Designing a minibinder for a bacterial PilZ domain protein

How does a helical binder cover a greasy patch while also satisfying the charges around it? That was the problem at this site on a bacterial PilZ domain-containing protein, where strands and loops displayed aromatic and aliphatic side chains among acidic ones.

The target sequence was: MPEKRTIPRKKFDMYLRVLNDDTGEIFGHMVEVSNTGFRLETVGPQEVGKDFYLRIELTPDLGTMPFIVFIAQSRWCKMDVIQPNLYQVGFELVEMLPEDREVYMRIMEKYAAKT

The starting design, a 94-residue minibinder, was: MDLEELERLREEVFEAIERYVRGDRSALPIIEEIMDEMREIANKNPDYVELLLRVLREAAMQGDEELGELVSRQIARTLRKALEAKKRAEAEAQ

Predicted starting complex, target first:
Amino acid sequence: MPEKRTIPRKKFDMYLRVLNDDTGEIFGHMVEVSNTGFRLETVGPQEVGKDFYLRIELTPDLGTMPFIVFIAQSRWCKMDVIQPNLYQVGFELVEMLPEDREVYMRIMEKYAAKT
Amino acid sequence: MDLEELERLREEVFEAIERYVRGDRSALPIIEEIMDEMREIANKNPDYVELLLRVLREAAMQGDEELGELVSRQIARTLRKALEAKKRAEAEAQ
Repeated sequence: MPEKRTIPRKKFDMYLRVLNDDTGEIFGHMVEVSNTGFRLETVGPQEVGKDFYLRIELTPDLGTMPFIVFIAQSRWCKMDVIQPNLYQVGFELVEMLPEDREVYMRIMEKYAAKT
Repeated sequence: MDLEELERLREEVFEAIERYVRGDRSALPIIEEIMDEMREIANKNPDYVELLLRVLREAAMQGDEELGELVSRQIARTLRKALEAKKRAEAEAQ
């Protein structure tokens, strides 16, 4: 009965890695999304007010492209209350290809379940 | 003109991509060189940024993971320059 599960317990099923496009390395994991921004969980703190060049690799249900690449600006960064090596970082979307915005909207629909 | 040159480079890059996809891995540095030239044109003339980005997306769809990483970095560099130009124009308007 998959419909009985709450969104918090299903968030790991919606696990999306976000990579630093400059290095190709994992930057963080998508935790929460909206039409104007998103929240990542990262290892280590992140500078606030900085533009980041990020990549999301796509599964076929999200689009035909292998990835999307975009620019997002960090708006806040807070140490995780439970895991002190992890940080919660809020981002605002800055620049994205129009076609990739359709993909982002599909990602948002998967993560936009209100708790 | 820059548009004619960009369209010629588009044809050349997809010819090189076809060689790469057929197994000629020596085509990869050729693809990168052509993409760098296309990006230099777009850097000088922002009206061509959207055209460049469409070419790069098509290249990613036709290639493998290695070509995809190259394309991803080219897209990011193109977006970076577009954002820098946008910020500069906004600062001058104040």

The binder faced the site with its third and fourth helices, and a script made each candidate by swapping residues in the best design so far. All structures and binding effects were computed, not measured.

1. Binder A60, in helix 3, nestled against target M65, P66 and F67, and was swapped for threonine. For binding to the target, A60T was predicted to be very harmful. No reliable bound structure emerged, but threonine's branched, polar side chain probably suited this close hydrophobic contact poorly.

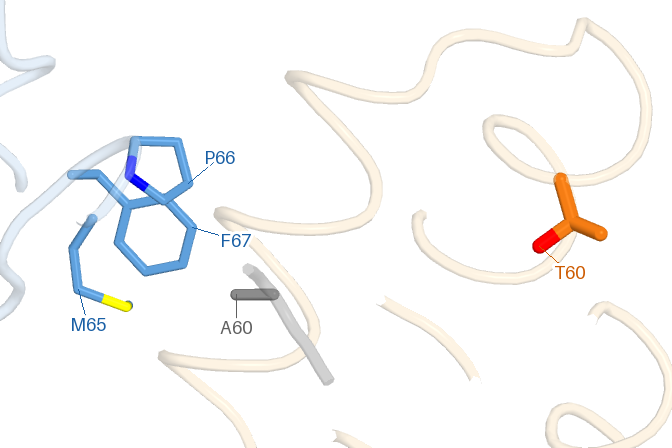
A60T is overlaid on the earlier pose, with the old side chain gray, the new one orange, and target M65, P66 and F67 blue. In every panel, a dashed line is a polar contact in that particular model; only those that persist from model to model count as bonds in the text.

2. This candidate combined L53Y, M61S and L83A. Binder L53 had touched target L97, M61 had touched target M65, and L83 had rested on target I71 and V94. The combination was expected to weaken binding. Its placement was uncertain. Shortening two hydrophobic side chains may have cost packing, although the bulkier tyrosine could also have contributed.

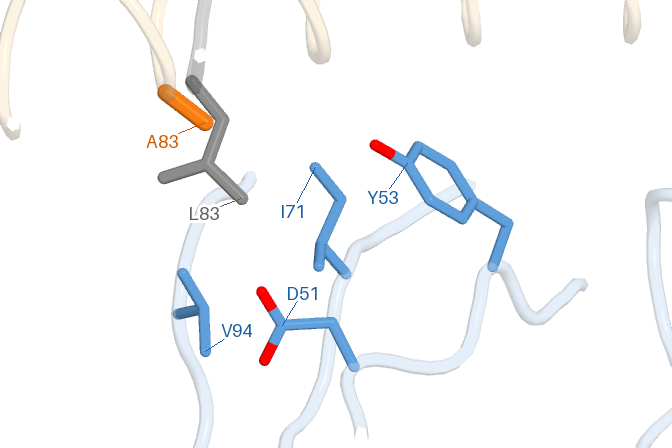
L83A is shown with target D51, Y53, I71 and V94.

3. Next came M61E, S72G and K87E. Binder M61 had lain against target M65, S72 had hydrogen-bonded to target D21 and touched its F67, and K87 had formed a salt bridge with target D51. For these swaps, the model expected binding to fall sharply. It found no dependable arrangement. Putting an acid opposite target D51 was one plausible liability, but the three effects could not be separated.

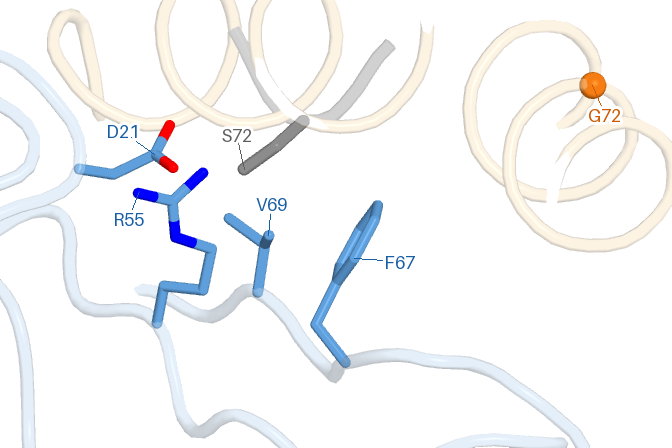
S72G is overlaid on the earlier pose beside target D21, R55, F67 and V69.

4. The swaps here were A60M, R80L and K86R. Binder A60 had met target M65, P66 and F67, R80 had leaned on target Y53, and K86 had paired with target E95. Given all three, the binder was predicted to bind much worse. The new contacts were unresolved. Crowding by methionine at position 60 was a possible cause, though not an isolated one.

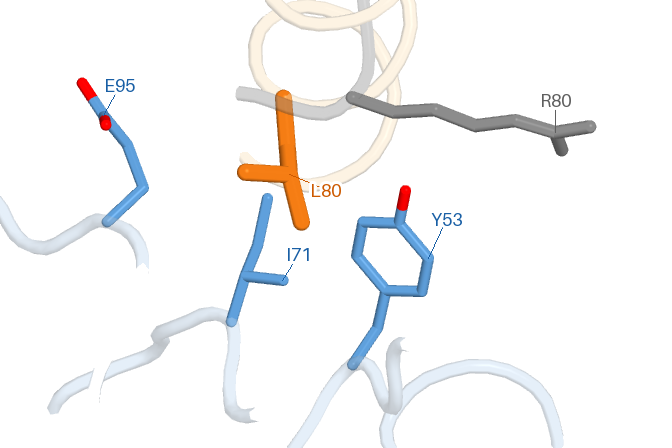
R80L is overlaid on the earlier pose beside target Y53, I71 and E95.

5. S72A removed just the hydroxyl from the helix 4 serine that had bonded to target D21 and touched target F67. Bearing this swap, the binder was predicted to bind far less strongly. It could not be placed with confidence. Since alanine is nearly serine's size, losing the hydrogen bond was the likeliest explanation.

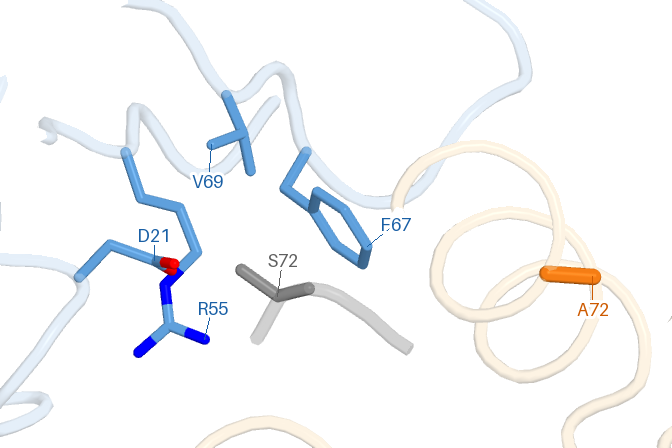
S72A is overlaid on the earlier pose near target D21, R55, F67 and V69.

6. A60L put leucine where the binder's alanine had met target M65, P66 and F67. For binding, the swap was predicted to be harmful. No trustworthy complex resulted. With both a polar and a greasy replacement disfavored, space was probably limited here, although size was not everything: the larger leucine cost less than threonine.

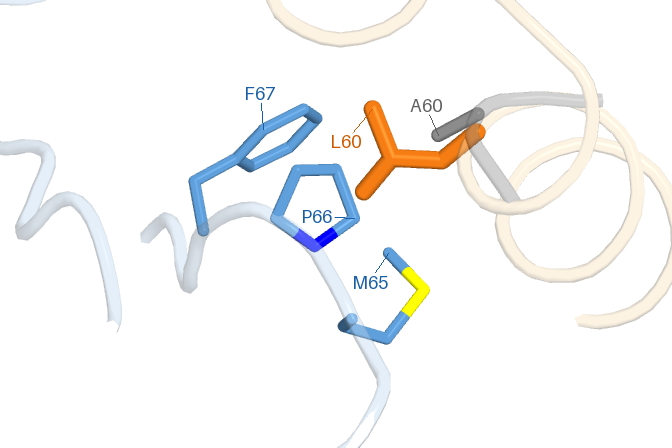
A60L is overlaid on the earlier pose against target M65, P66 and F67.

7. I75V trimmed a helix 4 residue that had only grazed target F67 and V69. The model expected binding to fall. The binder shifted, bringing V75 against target M65 and F67. Binder L83 and K86 gained packing, but helix 3 lost contacts with target L97, E99 and P66, and binder E90 approached the like-charged target E95. The isoleucine may therefore have helped seat both helices.

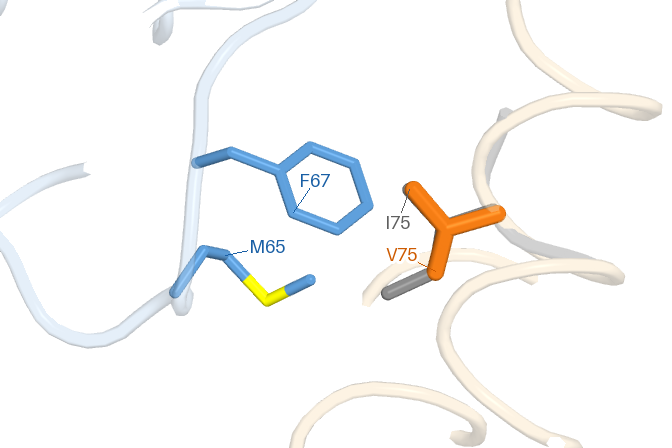
I75V is shown with target M65 and F67, the old binder overlaid on the new pose.

8. K87R, still made on the starting design, replaced the helix 4 lysine that had paired with target D51. Given arginine, the binder was predicted to bind much better. The salt bridge remained, while binder E65 came near target E57, another acid. Arginine's longer reach and broad guanidinium group may have engaged the aspartate with better geometry. This became the best design so far, and K87R was carried forward.

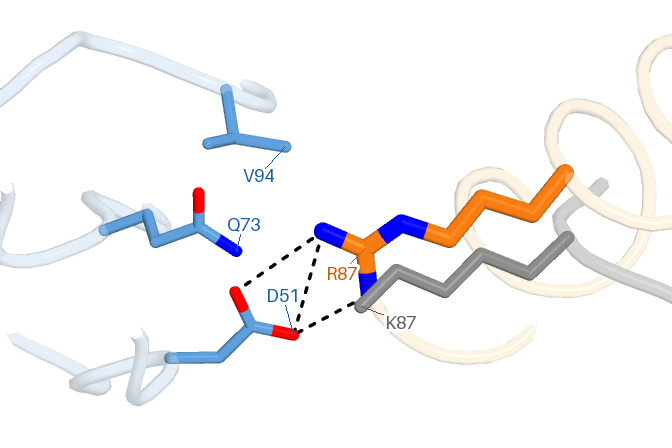
K87R is shown with target D51, Q73 and V94.

9. This candidate carried R57L, E69V and R80K. Binder R57 had touched target M65 and formed salt bridges with target E99 and D100. Binder E69 had paired with target R55, and R80 had rested on and hydrogen-bonded to target Y53. Bearing these swaps, the binder was predicted to bind far less strongly. No clear binding mode emerged. Removing charge partners from both helices plausibly mattered, but no single swap could be blamed.

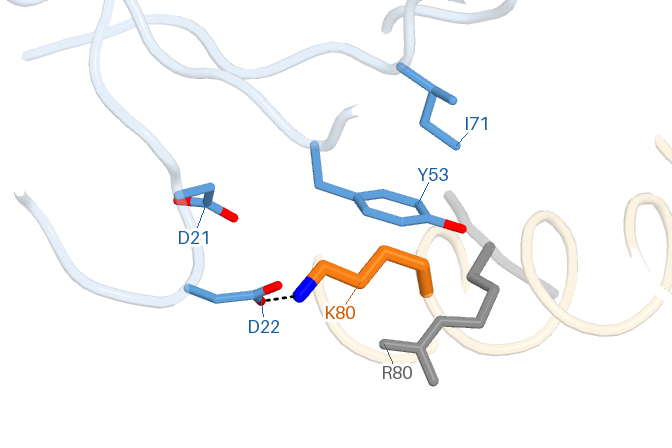
R80K is shown with target D21, D22, Y53 and I71.

10. E69D shortened the binder acid that had paired with target R55. For binding, the swap was predicted to be essentially inconsequential. Aspartate kept the salt bridge, and binder S72 also came against target R55, suggesting that this charge pair tolerated either length. The swap was not retained.

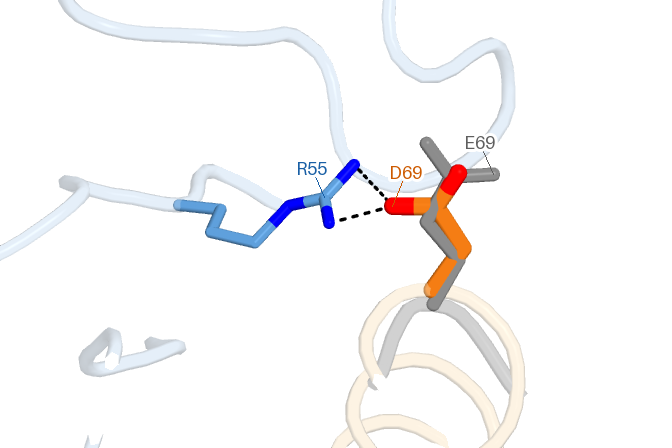
E69D is shown with target R55.

11. S72F, L79F and R87K came together. Binder S72 had engaged target D21 and F67, L79 had lain against target F70, I71 and E95 through L97, and R87 had paired with target D51. The set was expected to weaken binding greatly. The bound geometry was uncertain. The rings may have crowded the interface, but the serine hydroxyl and the arginine were also gone.

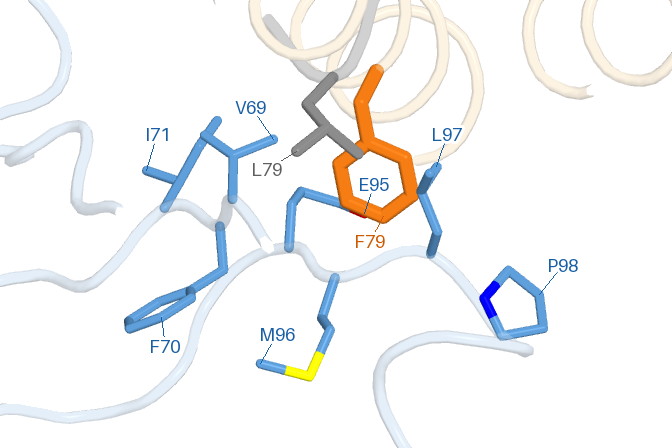
L79F is overlaid on the earlier pose among target residues including F70, I71, M96 and L97.

12. Next were M35F, A76G and R80G. Binder M35, in helix 2, had made no lasting target contact. A76 had brushed target D21, Y53 and V69, while R80 had packed and hydrogen-bonded with target Y53. For this trio, the model expected binding to rise. F35 likewise had no lasting contact, both glycines only skimmed the surface around target Y53 and I71, and binder V71 lost its contact with target F67. These contacts did not explain the gain, and no swap could be credited alone. All three joined K87R in the best design so far.

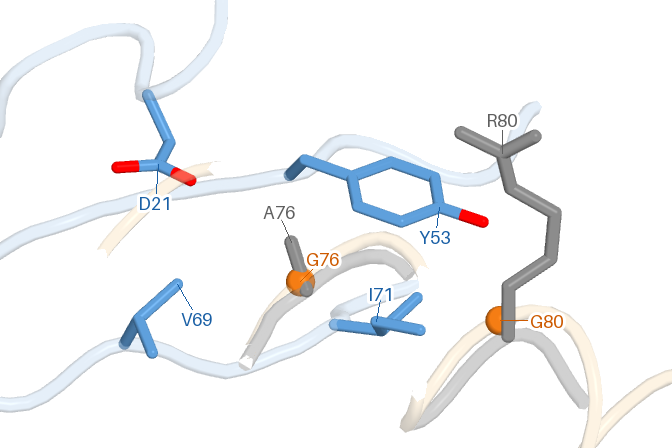
A76G and R80G are shown with target D21, Y53, V69 and I71.

13. A85E added a charge at a helix 4 position with no persistent target contact. Given this swap, the binder was expected to bind about as well as before. The glutamate found no regular partner on the target either, which probably explained the indifference. Alanine stayed.

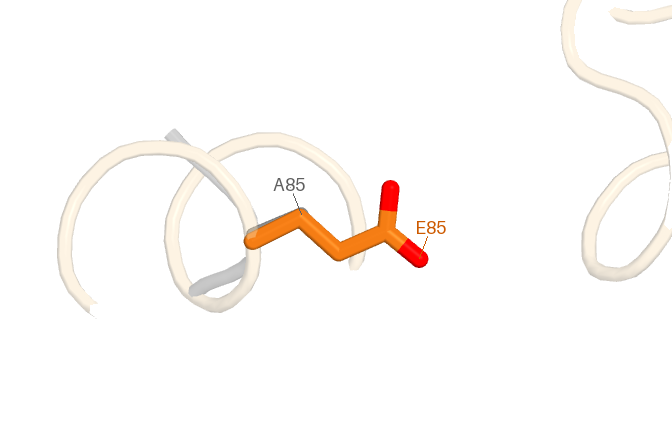
A85E is shown with no target residue near enough to draw.

14. This candidate combined A60L, L79F and R87K. Binder A60 had touched target M65, P66 and F67, L79 had touched target I71 and L97, and R87 had paired with target D51. So altered, the binder was predicted to bind far less strongly. The model could not settle on a placement. A60L had already been disfavored alone and probably contributed, leaving the role of L79F unknown.

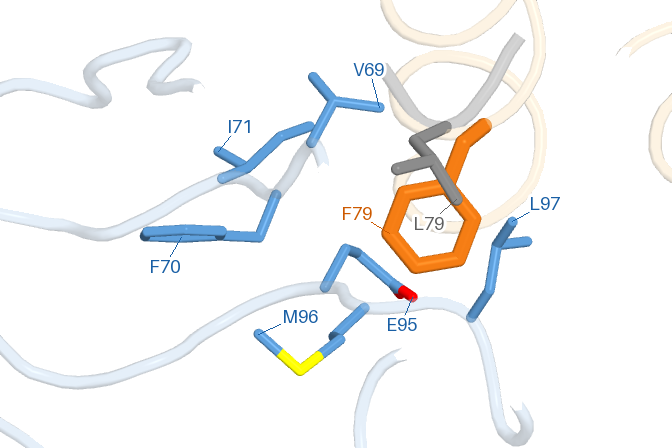
L79F is overlaid on the earlier pose beside target V69, F70, I71, E95, M96 and L97.

15. G76M put a long side chain where the binder's glycine had lightly brushed target D21, Y53, V69 and I71. For binding, it was predicted to be harmful. Yet methionine packed against those residues and target F70, and binder L79 reached target V69. The added contact may have come at the price of crowding, or of shielding target D21 from water. Glycine stayed.

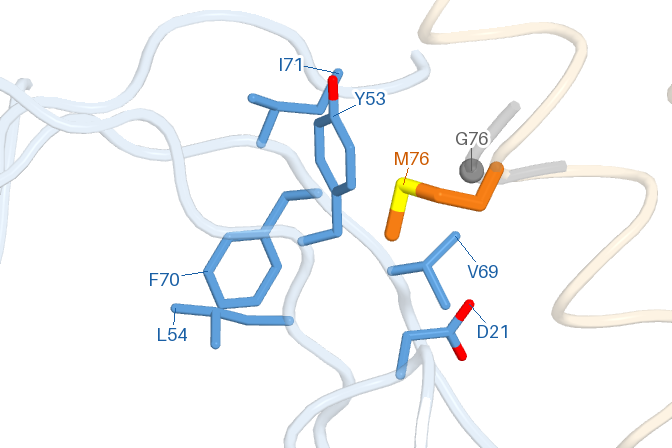
G76M is shown with target D21, Y53, L54, V69, F70 and I71.

16. R87K alone returned the binder's partner for target D51 to lysine. The swap was expected to weaken binding. Lysine still formed the salt bridge, so charge alone did not explain the difference. As in candidate 8, arginine's shape and hydrogen-bonding geometry seemed the likely advantage, and it was kept.

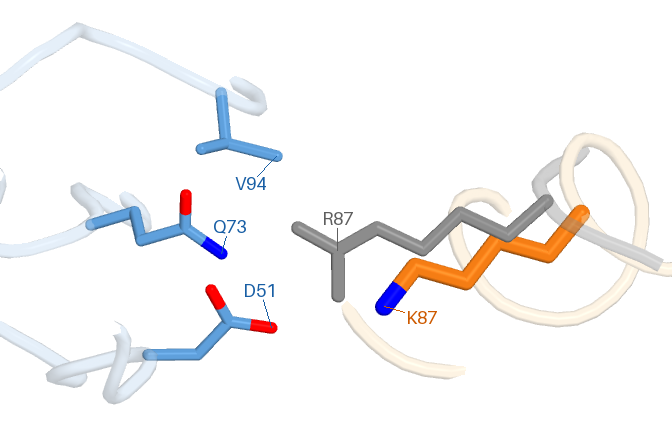
R87K is shown with target D51, Q73 and V94.

The best design overall was candidate 12, carrying M35F, A76G, R80G and K87R. It was predicted to bind far better than the start, and its interface was modelled with confidence.

Its sequence was: MDLEELERLREEVFEAIERYVRGDRSALPIIEEIFDEMREIANKNPDYVELLLRVLREAAMQGDEELGELVSRQIGRTLGKALEAKRRAEAEAQ

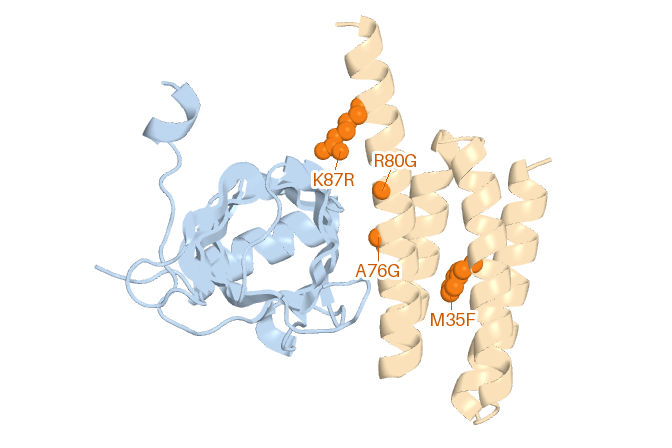
The final complex is shown with the target pale blue, the binder pale orange, and side chains that differ from the start as orange spheres.

What, then, did this target want? The predictions favored a closely fitted hydrophobic center. Binder A60 sat against target M65, P66 and F67, and isoleucine rather than valine at 75 covered target F67 and V69. Binder L53, M61, L79 and L83 extended the packing over target M65, I71, V94 and L97, although none was tested alone.

Among polar contacts, the clearest predicted preferences were serine at binder position 72 for target D21, and arginine at 87 for target D51. Binder R57 and K86 met target D100 and E95, while either acid at binder position 69 served target R55. Glycines at 76 and 80 were favored as a package with binder F35. The predictions argued against enlarging binder position 60, removing the hydroxyl at 72, shortening 75, filling 76 with methionine, or treating lysine and arginine as interchangeable at 87.